User: The target is a ricin B lectin domain-containing protein from Rotaria.

Target sequence: MTDGFYQIENVFRHKLLIARKNNGVYVGDSKQLGQSIFRIEHVQHREYRLRHNQSNKILCIYQQSLNLEAPLALDSHSDQTLIFERVDYNTIEYYIWPTHQRSTRRNKALDVHNDPPSHAGQNGSPVQLYDFHGGPNQRFRLIAVDENI

Starting minibinder: MSDDSSLNGPMDPEAFRLYQAVLKSSDKKEKLRLLEELKKRIEKHGNVEYQPKYEIRKAKLEA

The two are predicted to dock like this:
């Protein structure tokens, strides 16, 4: 994966990661292009730092938690990184893991909450940590974009 | 509801603390009490992200 600007699409919802004013990170419809653009910067090995381009805030796990259902957040003071692991060499899909989960990269992964149909899609679904199972709600595609957009 | 009504979103420290306490507790009575506290937090502060989580956990305990 090359450093640059990306939109990040969840395989399950076919919707993008978006930032909102509350510093929450959701998967949903982008109302403004700037909500969905992230800079991805290589740190080492498979570790990357993600910044929401418009706000310059770091995409991180709230409170650096490893707890089930801990939410993702934007925080300008974070130094967190994420690990990207290709699902298969034949796909452009990734699992995304918190780096601070050093004992195993497959314990908890970034996950899109599978809301009941009555709640799904109205305000976007929060991104969170969940026990790894490899399903489509834990798989993401990277869509390279021009930084000038 | 509107994105603007969820000022803290999922990063509300009290809602997060309460929900995490529910997940970590092994006592049904304590879980129910904590869920009631979480419900009050959601109603007062509009933490809409916690409403489905509350409903799922409440249903599991009452099943």
């Amino acid at each position: 994966m090359t450093d640059g600007f990306y939109q990040i699409e969840n395989v399950f919802r076919h919707k993008l990661l978006i930032a909102r004013k509350n510093n929450g990170v959701y998967v949903g419809d982008s109302k403004q292009l700037g909500q969905s653009i992230f800079r991805i910067e290589h740190v080492q090995h498979r570790e990357y730092r993600l910044r929401h381009n418009q706000s310059n805030k770091i995409l991180c796990i709230y409170q650096q938690s490893l707890n089930l259902e801990a939410p993702l957040a934007l925080d300008s003071h974070s130094d967190q990184t994420l690990i990207f692991e290709r699902v298969d060499y034949n796909t452009i899909e990734y699992y995304i893991w918190p780096t601070h989960q050093r004992s195993t990269r497959r314990n908890k992964a970034l996950d899109v909450h599978n809301d009941p149909p009555s709640h799904a899609g109205q305000n976007g679904s929060p991104v969170q940590l969940y026990d790894f199972h490899g399903g489509p709600n834990q798989r993401f595609r990277l869509i390279a974009v021009d930084e000038n957009i | 509801m509107s994105d603007d009504s969820s000022l803290n979103g999922p990063m509300d420290p009290e809602a997060f603390r309460l929900y995490q306490a529910v997940l970590k507790s092994s006592d049904k009575k304590e879980k129910l009490r904590l869920l009631e506290e979480l419900k009050k937090r959601i109603e007062k502060h509009g933490n809409v992200e916690y409403q489905p989580k509350y409903e799922i956990r409440k249903a599991k305990l009452e099943a």

All structures and binding outcomes here are computed, not measured.

Is binding lost with valine in place of the binder's Glu49 and serine in place of its Glu55?

Advisor: Yes, predicted binding declines sharply. Glu49, in a loop, hydrogen-bonds to the target's Tyr26 and rests against both Tyr26 and Pro126; valine keeps only the packing against Tyr26. Glu55, in helix 3, hydrogen-bonds to the target's His119, whereas the shorter serine makes no lasting contact. Either replacement could be responsible, and the starting design remains the reference.

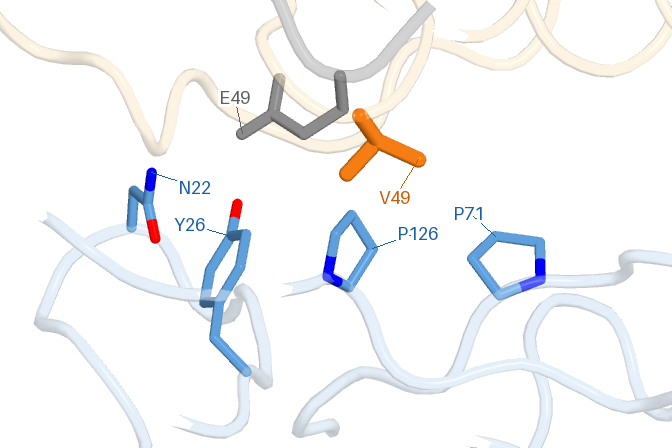
Valine (orange) in place of Glu49 (gray), with target residues including Tyr26 and Pro126 in blue. These views use one predicted model apiece and draw its polar contacts as dashes; the text follows the consensus of the predictions, so the two can differ.

User: I need a binder at least as good as the reference. Does the mutant with leucine in place of Gln20 clear that bar?

Advisor: No, it is predicted to fall short. Gln20, in helix 1, hydrogen-bonds to the target's Asn67 and the backbone of its Leu68. Leucine still lies against Asn67, but its hydrocarbon side chain can form neither bond, which probably explains the decline. The binder's Pro52 and Glu55 also lose their contacts with the target's His119.

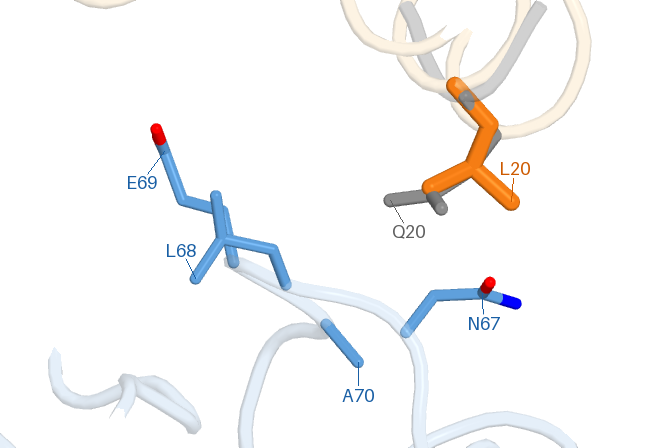
Leucine in place of Gln20, beside the target's Asn67, Leu68, Glu69 and Ala70.

User: Does aspartate in place of Glu49 give the target a stronger partner than the reference?

Advisor: Yes, a stronger predicted partner, and it becomes the reference. Aspartate keeps the negative charge, along with the hydrogen bond and packing with the target's Tyr26. It no longer reaches the target's Pro126, and the bond from binder Glu55 to target His119 disappears, so neither contact seems essential. The shorter side chain may fit more comfortably, but the contacts don't explain the gain.

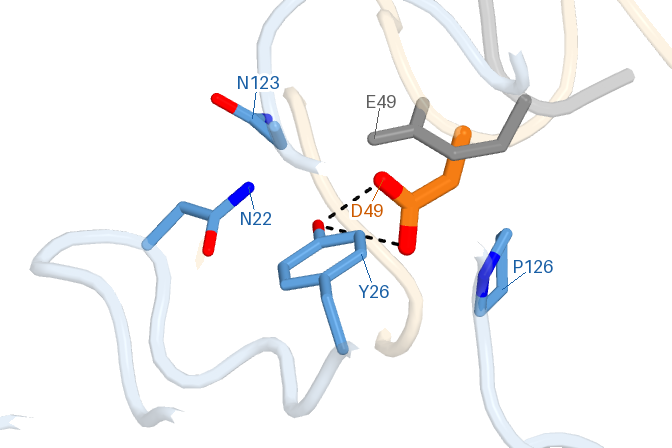
Aspartate in place of Glu49, near the target's Tyr26, Asn123 and Pro126.

User: Is binding preserved, improved or reduced with glutamate in place of Asp12?

Advisor: Reduced, according to the prediction. This loop aspartate only grazes the target's Tyr62, and glutamate has no consistent contact. Elsewhere, the binder's Asp49 stops packing against the target's Tyr26. Since the charge is unchanged, the longer side chain may be disturbing the loop's shape.

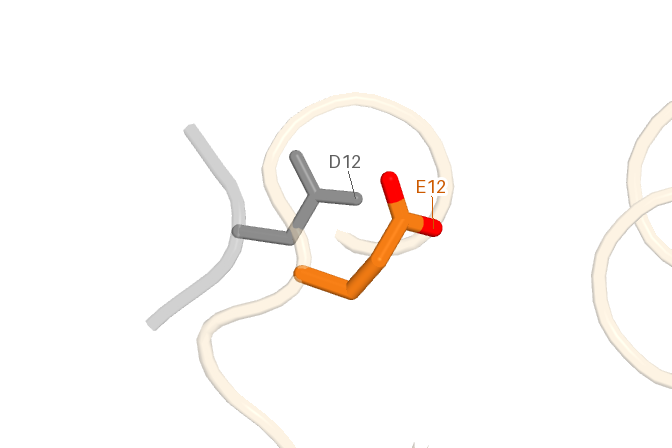
Glutamate in place of Asp12, with no target residue near enough to be drawn.

User: Would the mutant with alanine in place of Met11 and isoleucine in place of Asp12 be preferred over the reference?

Advisor: No, the reference is expected to bind far better. Its loop residue Met11 nestles against the target's Asn23, Tyr62 and Ala73, and its backbone hydrogen-bonds to Tyr62. Alanine removes most of that nonpolar side chain, while isoleucine puts a branched, uncharged one next door. The mutant cannot be placed reliably on the target, so its contacts are unknown, and neither replacement can be singled out.

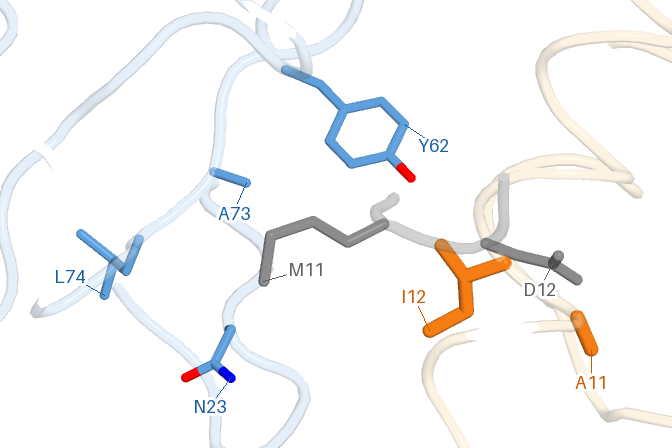
Alanine in place of Met11 and isoleucine in place of Asp12, overlaid on the reference pose near the target's Asn23, Tyr62 and Ala73.

User: Is binding lost with glutamate in place of Gln20?

Advisor: Yes, modelled binding declines steeply. Glutamate hydrogen-bonds to the target's Ser65 and Asn67 but gives up the bond to the Leu68 backbone, and binder Phe16 loses contact with target Ala70. Glutamine's amide can donate a hydrogen bond, which a charged carboxylate cannot, so that backbone bond may matter more than the new ones. Negative charge near the target's Glu69 could add to the cost.

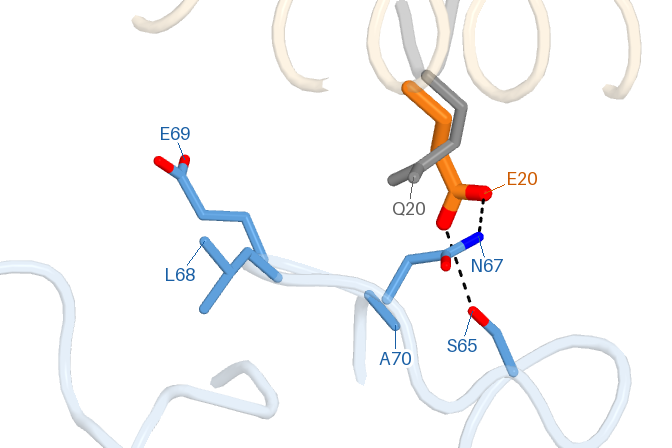
Glutamate in place of Gln20, with the target's Ser65, Asn67, Leu68 and Glu69.

User: Is the mutant with tyrosine in place of Gln20 and methionine in place of Lys53 at least as good as the reference?

Advisor: No, it falls far short in the prediction, with no dependable bound arrangement. Lys53, in helix 3, forms a salt bridge with the target's Glu69 and a hydrogen bond with its Gln128. Methionine lacks the charged amino group for these, and tyrosine puts a bulky ring where glutamine meets the target's Leu68 backbone. Either or both could account for the drop.

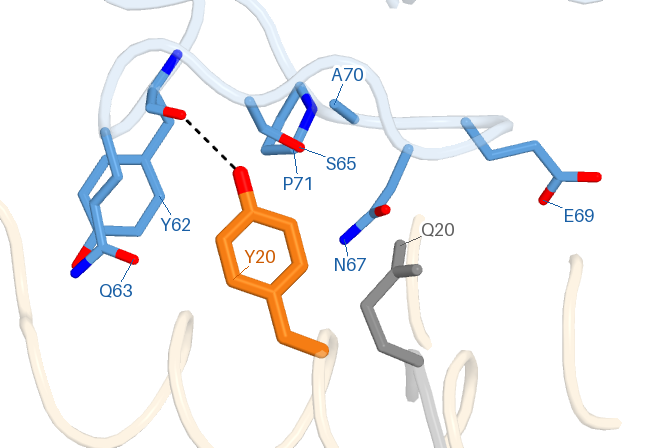
Tyrosine in place of Gln20, among target residues including Ser65, Asn67, Glu69 and Ala70.

User: Does the target get a stronger partner with histidine in place of Phe16 and glutamate in place of Lys53?

Advisor: No, a much weaker one is predicted, and its position on the target is uncertain. Phe16, in helix 1, sits against the target's Tyr62, Gln63, Ala70 and Pro71, a patch that the smaller, more polar histidine may cover poorly. Glutamate at 53 would turn an attraction to the target's Glu69 into repulsion. Both are plausible causes, and this mutant doesn't separate them.

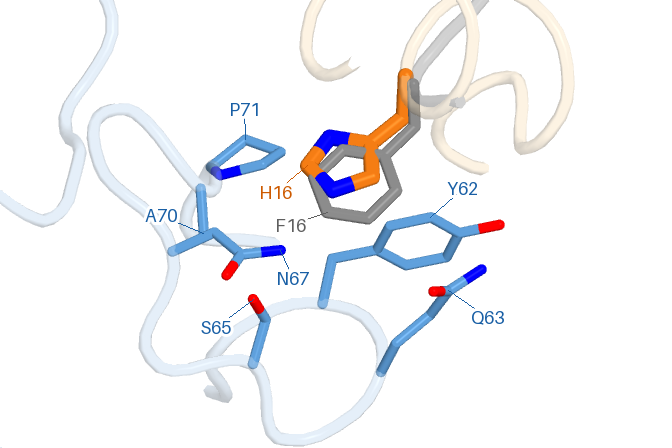
Histidine in place of Phe16, superimposed on the reference pose by the target's Tyr62, Gln63, Ala70 and Pro71.

User: With alanine in place of Val48, is binding preserved, improved or reduced?

Advisor: Improved in the model, so Ala48 joins Asp49 in the reference. Valine at this loop position only brushes the target's Asn123; alanine lightly touches Gly121 and Gln122 as well. The neighbouring binder residue, Asp49, gains a hydrogen bond to Asn123. A smaller side chain may let the loop settle closer to the target.

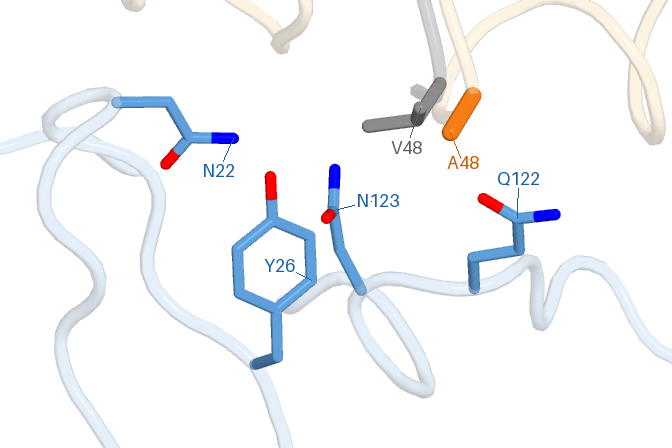
Alanine in place of Val48, near the target's Tyr26, Gln122 and Asn123.

User: Would valine in place of Asp49 be preferred for engaging the target?

Advisor: No, the reference has far better predicted binding. Valine still leans on the target's Tyr26 but cannot make aspartate's hydrogen bonds to Tyr26 and Asn123. Binder Ser5 also lets go of target Lys21 and Asn22, and binder Pro52 leaves target His119. A new contact between binder Ile56 and target Asp115 apparently doesn't offset those losses in this setting.

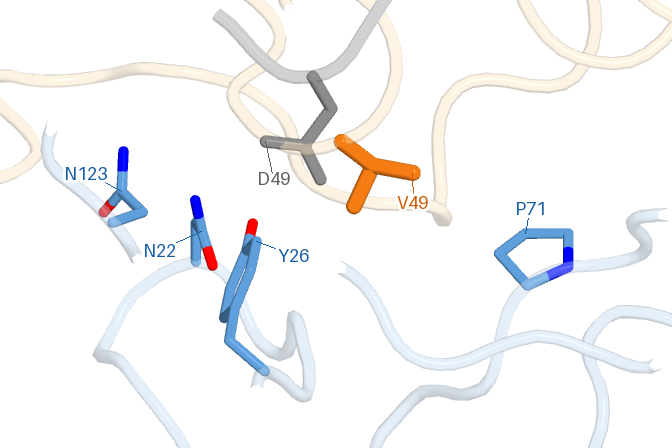
Valine in place of Asp49, with the target's Asn22, Tyr26, Pro71 and Asn123.

User: Is binding lost with proline in place of Ala48?

Advisor: Yes, computed binding declines greatly. The light contacts with the target's Gly121, Gln122 and Asn123 fade, and binder Ser5 loses its hydrogen bond to the backbone of target Lys21. These are small losses for so large an effect. Proline restricts the backbone and may force an unsuitable shape on the loop.

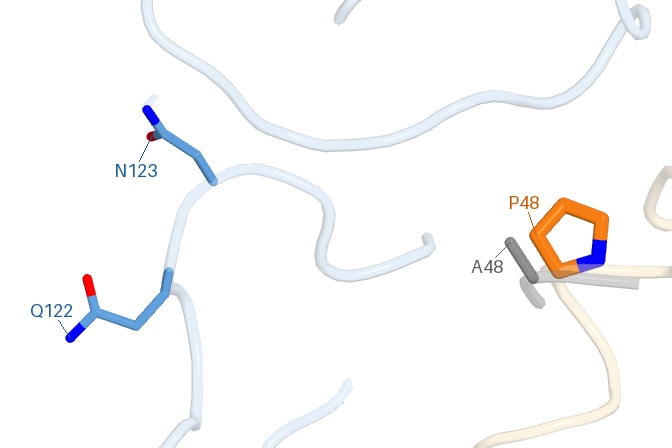
Proline in place of Ala48, beside the target's Gln122 and Asn123.

User: With the reference as the bar, does the mutant with asparagine in place of Phe16 and methionine in place of Ile56 clear it?

Advisor: No, its predicted binding falls short. Asparagine keeps contact with the target's Tyr62 but loses Gln63, Ala70 and Pro71. In helix 3, Ile56 lies against the target's Pro117 and His119, while methionine retains only His119. Binder Gln20 also loses its hydrogen bond to target Asn67. Thinner packing is a likely cause, though each replacement's share is unknown.

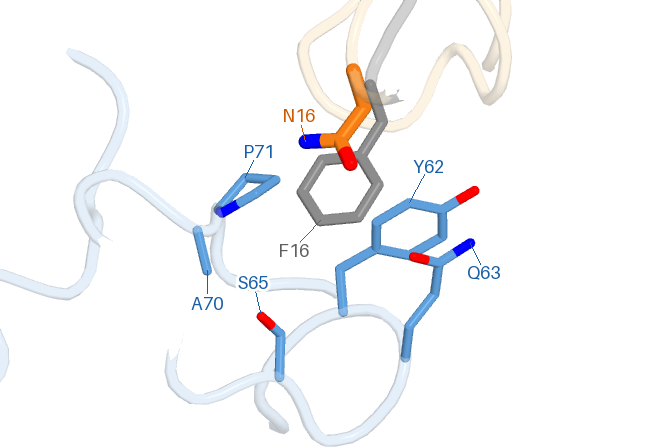
Asparagine in place of Phe16, facing the target's Tyr62, Gln63, Ala70 and Pro71.

User: Does arginine in place of Phe16 make a stronger partner for the target?

Advisor: No, a far weaker one by prediction, with no trustworthy pose from which to read contacts. This replacement isolates position 16. It suggests that the surface formed by the target's Tyr62, Gln63, Ala70 and Pro71 suits a nonpolar aromatic ring much better than a long, flexible, charged side chain.

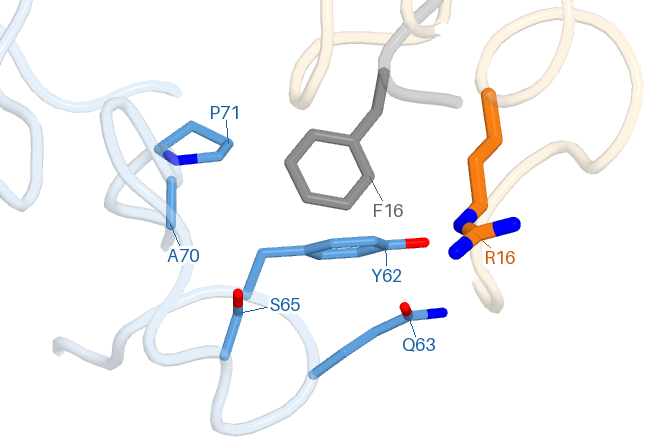
Arginine in place of Phe16, alongside the target's Tyr62, Gln63, Ala70 and Pro71.

User: Is binding preserved, improved or reduced with phenylalanine in place of both Tyr19 and Gln20?

Advisor: Greatly reduced, as modelled. At position 19 in helix 1, the ring still rests on the target's Glu69 but lacks the hydroxyl that hydrogen-bonds to it. At 20, phenylalanine touches the target's Asn67 and Ala70 but forfeits the bonds to Asn67 and the Leu68 backbone. Binder Phe16 also loses Ala70, and binder Ser5 loses target Lys21 and Asn22. This stretch seems to favor polar partners, though the two replacements' effects can't be separated.

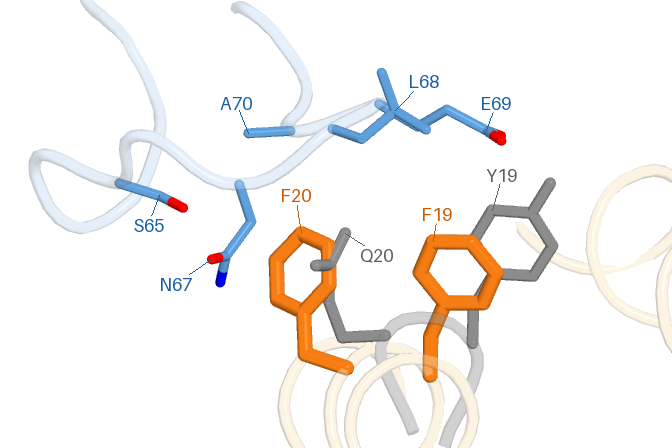
Phenylalanine in place of both Tyr19 and Gln20, by the target's Asn67, Leu68, Glu69 and Ala70.

User: Would the mutant with lysine in place of Leu23 be preferred over the reference?

Advisor: No, the reference is predicted to bind better. Leu23, in helix 1, packs against the target's Leu68 and Glu69. Lysine instead forms a salt bridge with Glu69 and a hydrogen bond to the Leu68 backbone, but binder Gln20 and Lys53 lose their bonds to target Asn67 and Gln128, respectively. Glu69 already pairs with the binder's Lys53 and Arg57, so another positive charge may disrupt more than it adds.

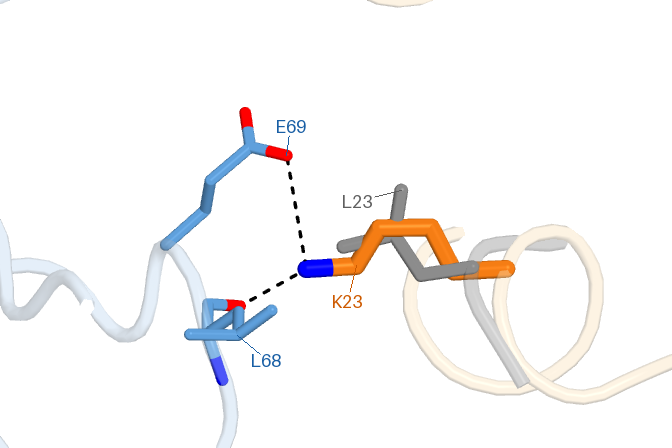
Lysine in place of Leu23, next to the target's Leu68 and Glu69.

User: Is binding lost with histidine in place of Asp4 and valine in place of Asp49?

Advisor: No, predicted binding is gained, and both replacements enter the reference. Asp4, in a loop, has no stable target contact, and histidine only skims the target's Asn23. Valine again keeps the packing against target Tyr26 without the hydrogen bonds, and binder Ser5 again loses its contacts. This time, however, binder Pro10 gains packing against target Asn23 and Ala73, and binder Pro52 trades target His119 for Pro126.

Valine alone does far worse on the same background, so His4 makes the difference here. It may help the binder's N-terminal loop settle differently, but its effect without Val49 is untested.

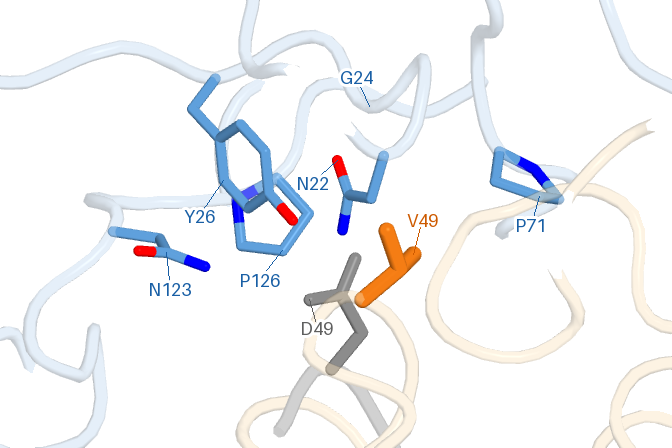
Valine in place of Asp49, among target residues including Tyr26, Asn123 and Pro126.

User: Does the mutant with asparagine in place of Asp12 at least match the reference?

Advisor: No, it is expected to bind less well. Both side chains make only glancing contact with the target's Tyr62. The binder's Ala48 and Ile56 even gain packing against the target's Tyr26 and Asp115, respectively, so the contacts don't account for the decline. With glutamate also doing worse here, the loop may depend on both aspartate's length and its charge.

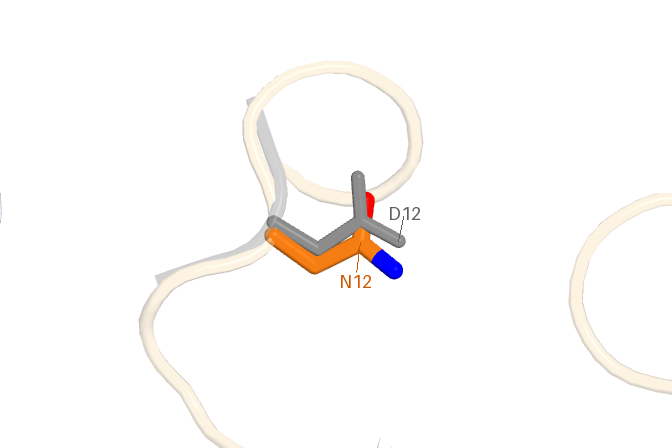
Asparagine in place of Asp12, with no target residue close enough to appear.

User: Which design comes out best, and what does this target want from a binder?

Advisor: The best has histidine in place of Asp4, alanine in place of Val48 and valine in place of Glu49. It is predicted to bind far better than the starting design, and its interface is modelled with confidence.

Final sequence: MSDHSSLNGPMDPEAFRLYQAVLKSSDKKEKLRLLEELKKRIEKHGNAVYQPKYEIRKAKLEA

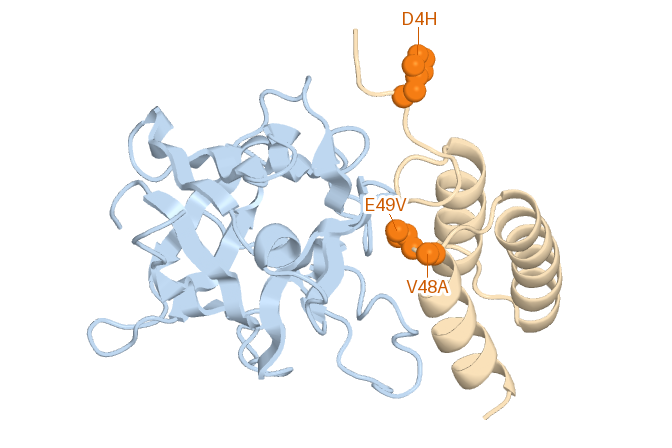
The whole final complex, with the target pale blue, the binder pale orange and side chains that differ from the start as orange spheres.

The predictions favor nonpolar cover around the target's Tyr62, Pro71 and Ala73, supplied by the binder's Pro10, Met11 and aromatic Phe16. Beside that patch, they favor surrounding the target's Glu69 with the binder's Tyr19 hydroxyl, positive Lys53 and Arg57, and nonpolar Leu23, while the amide of Gln20 bonds to the target's Leu68 backbone. Further contacts join binder Asp3 to target Lys57 and Ser76, and binder Asn8 to target Asn22, though no mutant tests them.

Near the target's Tyr26, the predictions favor a small alanine at binder position 48 over valine or proline. Position 49 depends on context: aspartate improves on glutamate, and valine comes out ahead only alongside His4.

They argue against arginine at binder position 16, nonpolar or acidic side chains at 20, an extra positive charge at 23, and replacing Asp12 even with a close relative. Keeping Lys53 also looks prudent, although it is only ever replaced together with another residue.